Shaping a nanobody against the Doc toxin

This site on Doc, the death on curing toxin of Pseudomonadota, asks a binder to handle two kinds of chemistry side by side. Built mostly from loops, it sets a largely nonpolar patch next to acidic side chains, which give up their water reluctantly unless offered other polar partners. All structures and outcomes described here are computational predictions, and none comes from an assay.

The target sequence is: MTAHWTLKARHRLQQLYDHIAKDQPENAQRFVDRLTRRADALAAHPLVGQMVEQYQREDIREVYEGHYRMIYRVLSDHIDILTVRHGARLLPERLRNL

The starting nanobody is: EVQLVESGGGLVQPGGSLRLSCAASGGPISRYPIGWFRQAPGKEREFVAAISSSGSTTAYADSVKGRFTISADNSKNTAYLQMNSLKPEDTAVYYCAKYTSSGTADWGQGTLVTVSS

Numbering runs sequentially along each chain and follows no antibody scheme. In the starting model, the binder's Pro33, Phe37, Phe47, Ala50, Ala59 and Tyr99 cover Doc's Met1 and its loop from His45 to Val48. In CDR2, Ser52, Ser53, Ser54 and Ser56 hydrogen-bond to Doc's Glu58, while framework residues Tyr60 and Lys65 engage the target loop carrying Ser76 and Asp77. Each trial is made from, and compared with, the best design so far, called the baseline.

Trial 1 is S52K/G103L, and the predicted effect is strongly negative. In the baseline, the binder's Ser52 lies against Doc's Glu58 and hydrogen-bonds to it, while Gly103 in CDR3 only grazes Doc's Val48. The variant cannot be placed reliably on the target. Lysine might seem a natural partner for glutamate, but it may be too long for this spot. This trial alone cannot divide the blame, and both changes are dropped.

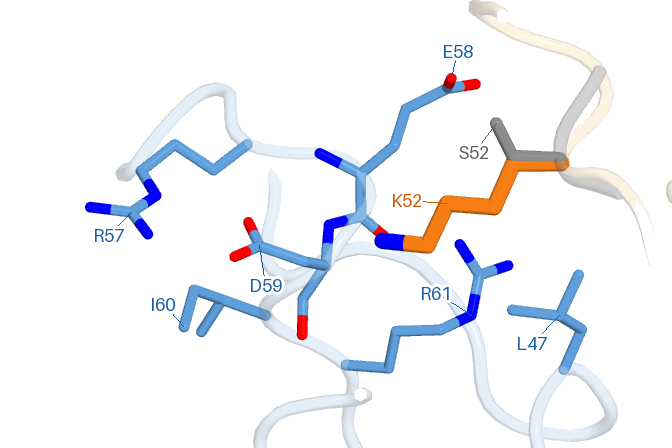
S52K laid onto the earlier design's pose, with the old side chain gray, the new one orange and Doc's residues, including Leu47, Glu58 and Arg61, blue. Throughout, dashed lines are the polar contacts of just the one model drawn; only those that persist from model to model count as bonds in the text.

Trial 2, T57V/S102G, is computed to be favorable. Thr57 in CDR2 hydrogen-bonds to the backbone of Doc's Asp59 and rests against that residue and Val74. Valine, similar in shape, gives up the bond but keeps the packing and extends it to Doc's Glu58, so a nonpolar group may suit this niche. Position 102 in CDR3 makes no lasting contact either way, though glycine could alter the loop, and neither change can take sole credit. Both enter the baseline.

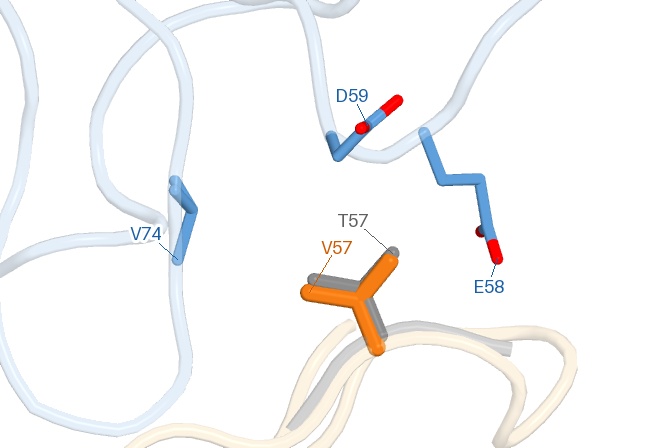
T57V with Doc's Glu58, Asp59 and Val74.

Trial 3 makes A50Y, which is predicted to be severely damaging. Ala50 of CDR2 sits against Doc's Leu47, and with tyrosine there no dependable binding arrangement emerges. A space that suits a methyl group probably cannot hold a phenol ring, so alanine stays.

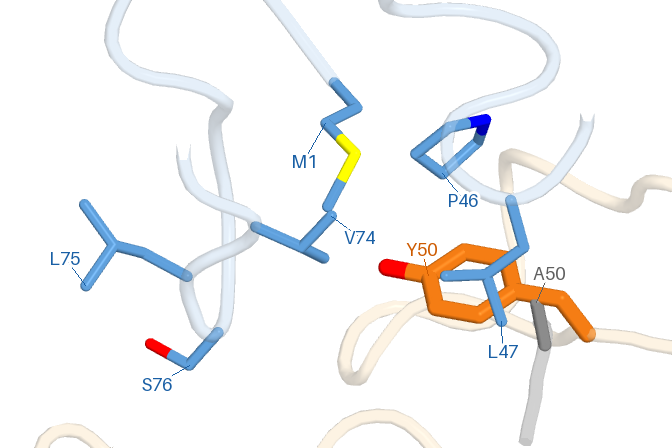
A50Y with nearby Doc residues, including Met1, Pro46, Leu47 and Val74.

In trial 4, S54E, the predicted effect is neutral. This CDR2 position loses its side-chain hydrogen bond to Doc's Glu58 but keeps the one from its backbone. The new glutamate packs against Glu58, and the binder's Ser56 adds a backbone bond to the same residue. These gains may offset the cost of bringing negative charges together. The baseline is unchanged.

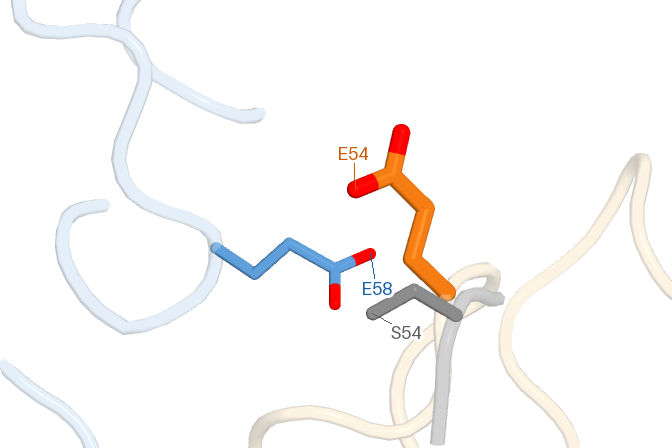
S54E beside Doc's Glu58.

Trial 5, G103D, is predicted to be tolerated, with no gain. Like the glycine, aspartate only brushes Doc's Val48, so this edge of CDR3 seems to offer the charge neither a partner nor an obstacle. The change is not kept.

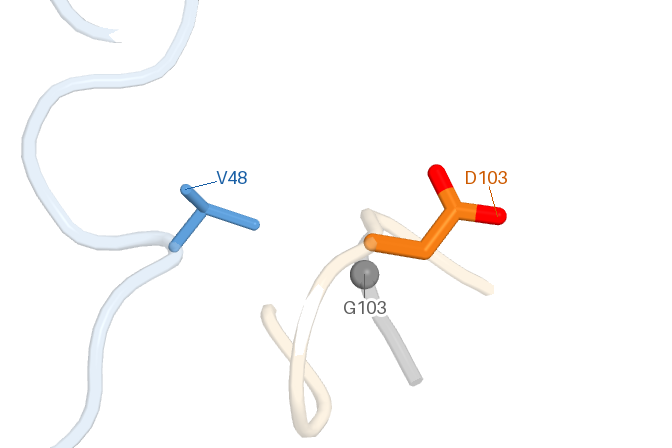
G103D near Doc's Val48.

Trial 6 introduces S52D and is computed to be highly unfavorable. The binder loses the hydroxyl that bonds to Doc's Glu58, and the model no longer settles on a trustworthy complex. The likely reason is that a hydrogen-bond donor has become a carboxylate facing another carboxylate, perhaps with less room to turn away than at position 54. Ser52 remains.

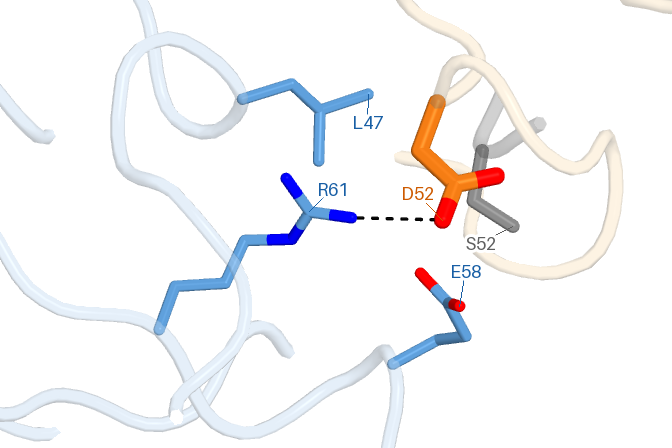
S52D with Doc's Leu47, Glu58 and Arg61.

For trial 7, Y99F, the computed effect is neutral. Tyr99 in CDR3 lies across Doc's His45, Leu47 and Val48. Phenylalanine preserves those contacts and reaches Doc's Pro46, while the binder's Thr104 gains a hydrogen bond to His45. The ring appears to do most of the work in this setting, and the baseline keeps its tyrosine.

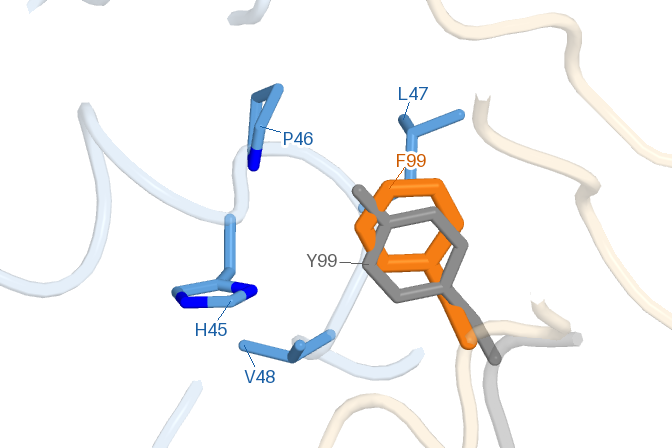
Y99F with Doc's His45, Pro46, Leu47 and Val48.

Trial 8, T100S, is predicted to be advantageous. The contact made by this CDR3 residue is marginal before and after, shifting from Doc's Val48 to its Gln50. More telling is the neighboring Ser101, whose backbone now hydrogen-bonds to Gln50. Removing threonine's branching methyl may let the loop settle where that bond can form. Ser100 is carried forward.

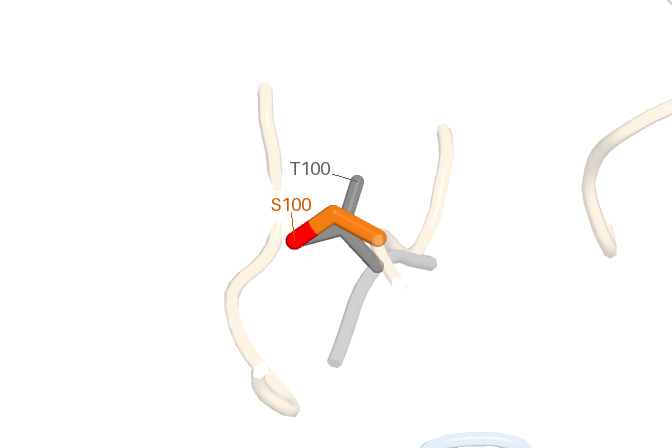
T100S, with no Doc residue close enough to be drawn.

Trial 9 is S53Y, and its predicted effect is negative. In the current baseline, Ser53 of CDR2 bonds to Doc's Glu58 through both backbone and side chain. Tyrosine merely leans against the glutamate, which is probably poor compensation for a charged group losing hydrogen bonds. The serine is retained.

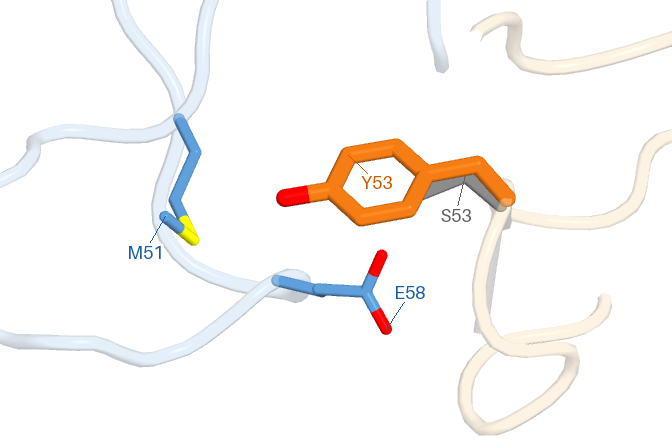
S53Y with Doc's Met51 and Glu58.

Trial 10, Y99R, is predicted to be very damaging. By now the binder's Tyr99 hydrogen-bonds to Doc's His45 as well as covering His45, Leu47 and Val48. The arginine variant yields no credible docked structure. Since phenylalanine is tolerated, the trouble is more likely the exchange of an aromatic ring for a flexible, charged chain on a largely nonpolar surface than the missing hydroxyl. Tyr99 stays.

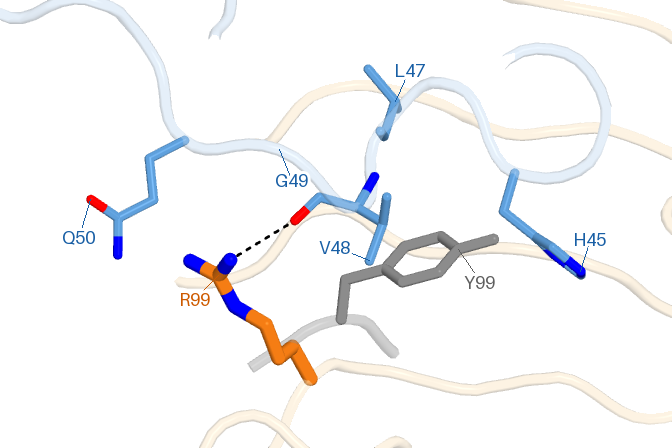
Y99R with Doc's His45, Leu47, Val48, Gly49 and Gln50.

Trial 11 combines S56T/S100T and is computed to be unfavorable. Thr56 in CDR2 keeps the serine's hydrogen bond to Doc's Glu58. Position 100 returns to skimming Doc's Val48, and CDR3 loses the bonds from Tyr99 to Doc's His45 and from the Ser101 backbone to Doc's Gln50. The location of these losses points to the reversal of trial 8, although the pair does not prove it. Neither change is adopted.

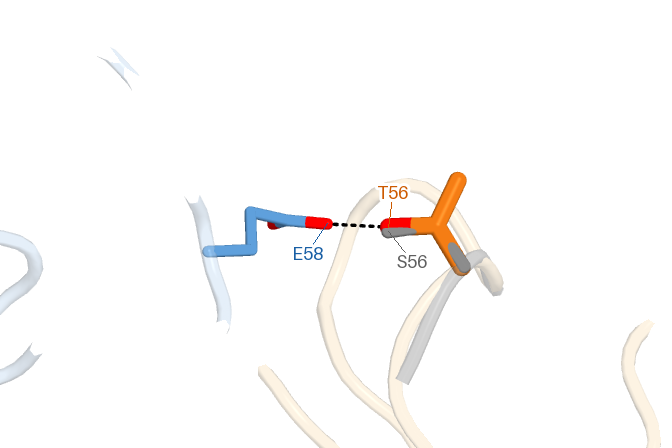
S56T beside Doc's Glu58.

With S52V/G102Y, trial 12, the predicted effect is negative. Val52 touches Doc's Leu47 and Glu58 but has no hydroxyl to offer. Its CDR2 neighbors suffer too, as Ser53 loses its backbone and side-chain bonds to Glu58 and Ser54 its backbone bond. Tyr102, like the glycine, finds no stable contact. Disruption of the network around Glu58 is the plausible cause, though a contribution from the tyrosine cannot be excluded. The baseline stands.

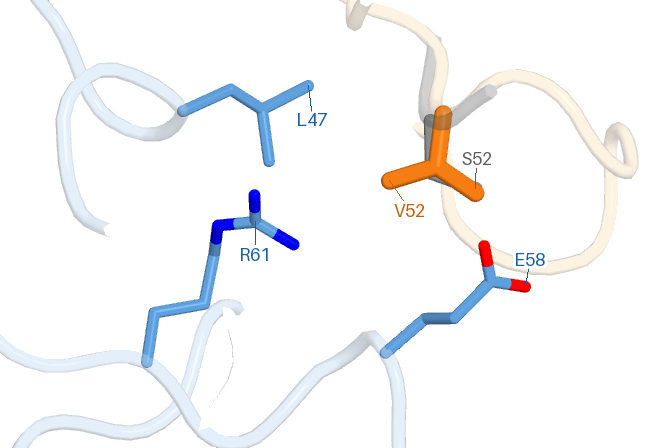
S52V with Doc's Leu47, Glu58 and Arg61.

Trial 13, T58F, is computed to be strongly unfavorable. Thr58 in CDR2 has only glancing contact with Doc's Leu75 and Ser76, yet the variant has no reliable placement. Such faint contacts do not explain so large a loss, though the ring may crowd the target or disturb the binder's own structure. Threonine is kept.

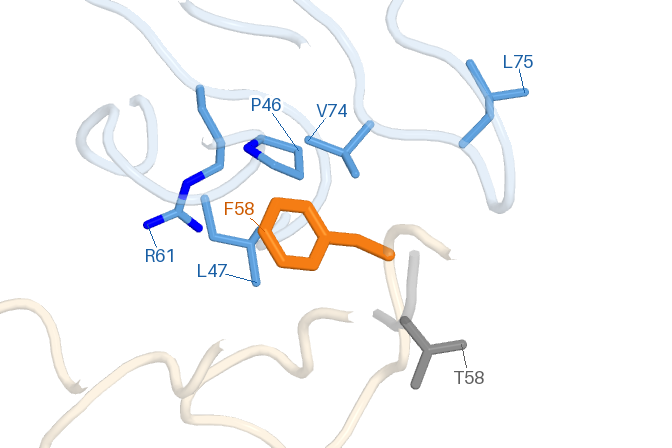
T58F laid onto the earlier design's pose, with Doc's Pro46, Leu47, Arg61, Val74 and Leu75.

Trial 14 makes G103L alone, and it is predicted to be damaging. Gly103 skirts Doc's Val48 and Gln50, whereas leucine skirts only Val48. Elsewhere the binder loses hydrogen bonds from the Ser53 side chain, Tyr99 and the Ser101 backbone to Doc's Glu58, His45 and Gln50, respectively. Aspartate is tolerated here on an earlier baseline, so glycine may not be essential, and leucine's nonpolar bulk may instead shift CDR3. The loss is milder than in trial 1, suggesting that S52K adds harm there, although the baselines differ. Gly103 stays.

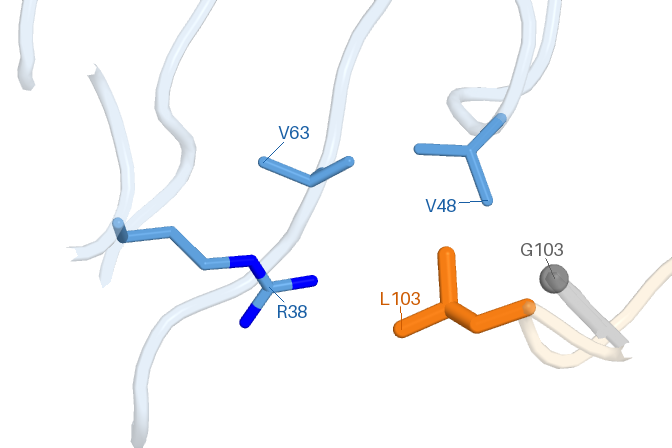
G103L with Doc's Arg38, Val48 and Val63.

Trial 15, P28A, is computed to make no real difference. Neither proline nor alanine at this CDR1 position holds a contact with Doc, and proline's rigidity seems unimportant to the interface. The change is left out.

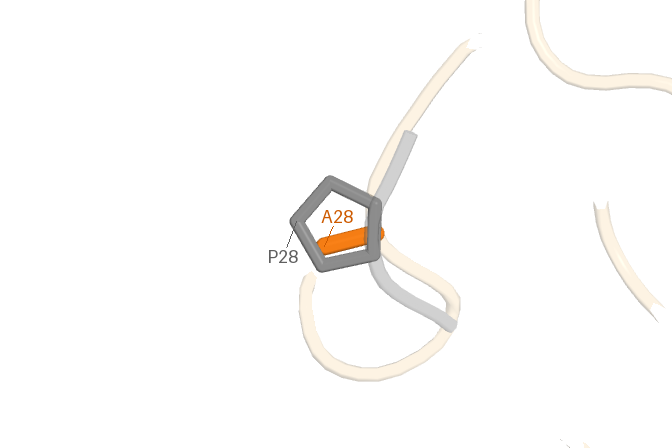
P28A, with no Doc residue near enough to appear.

In trial 16, S54K, the predicted effect is positive. Lysine gives up the serine's side-chain bond to Doc's Glu58, retains the backbone bond and packs against the glutamate, while the binder's Ser56 gains a backbone bond to it. Glutamate makes the same exchange in trial 4 without benefit, so the advantage probably comes from complementary charge, even though no salt bridge is modelled. Lys54 joins the baseline.

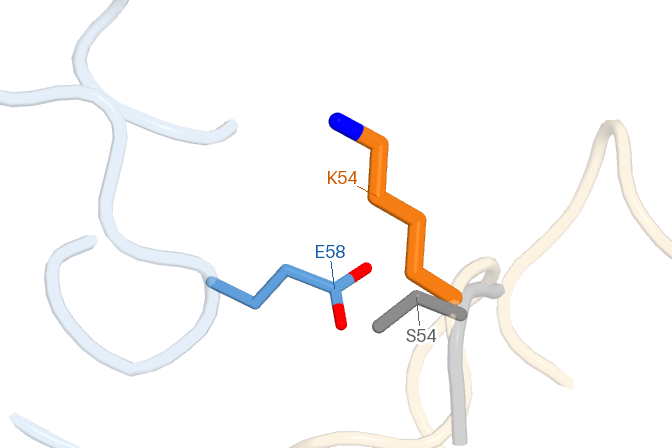
S54K beside Doc's Glu58.

Trial 17 is S56T alone, which is predicted to be tolerated without improvement. Threonine preserves both the backbone and side-chain bonds to Doc's Glu58, so either small hydroxyl residue seems to serve. This strengthens the inference that S100T causes the loss in trial 11. Ser56 is retained.

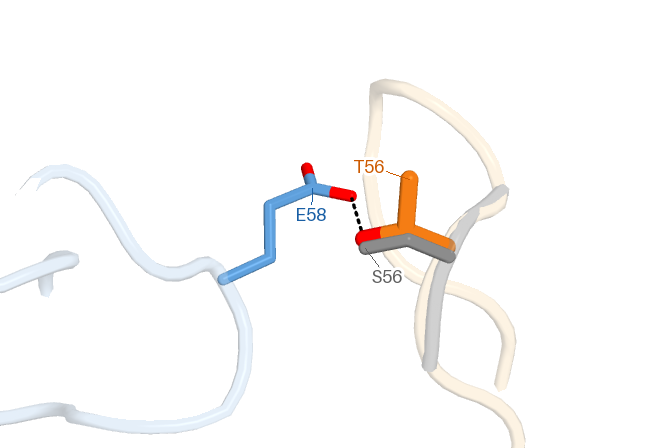
S56T with Doc's Glu58.

The best design overall is the one from trial 16, carrying S54K/T57V/T100S/S102G. Its predicted binding is far more favorable than that of the starting nanobody, and its interface is modelled with confidence.

Its sequence is: EVQLVESGGGLVQPGGSLRLSCAASGGPISRYPIGWFRQAPGKEREFVAAISSKGSVTAYADSVKGRFTISADNSKNTAYLQMNSLKPEDTAVYYCAKYSSGGTADWGQGTLVTVSS

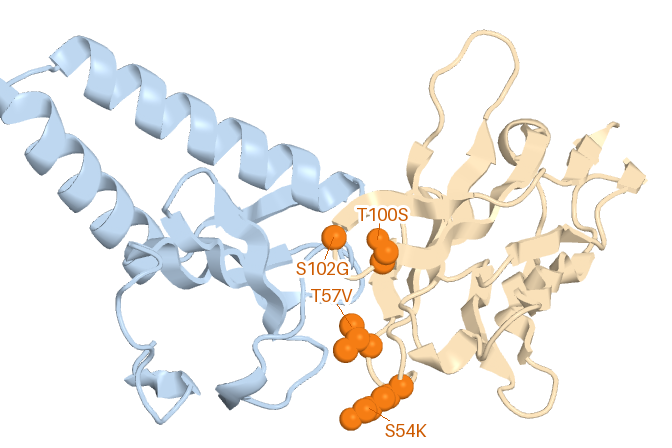
The whole final complex, with Doc pale blue, the binder pale orange and the side chains that differ from the start as orange spheres.

The predictions favor a binder that surrounds Doc's Glu58 with hydrogen-bond donors from CDR2, with serine at 52 and 53 and serine or threonine at 56. Positive charge helps at 54, but that lesson does not appear to transfer to 52, where every variant lacking serine fares worse. Against Doc's loop from His45 to Val48, they favor a small residue at binder position 50 and an aromatic ring at 99, with serine at 100 apparently helping the CDR3 backbone reach Doc's Gln50. Valine at 57, against Doc's Val74, is favored in company with glycine at 102.

The binder's Pro33, Phe37, Phe47, Ala59 and Trp107 supply further packing in the final model, and its Tyr60 and Lys65 hold Doc's Ser76 and Asp77, with the binder's Asp62 bringing a like charge near Asp77. None of these positions is varied, so their preferences remain open. The predictions argue against large rings at binder positions 50, 53 and 58, an acid at 52, arginine at 99 and leucine at 103, and against assuming that a residue with little target contact is free to grow.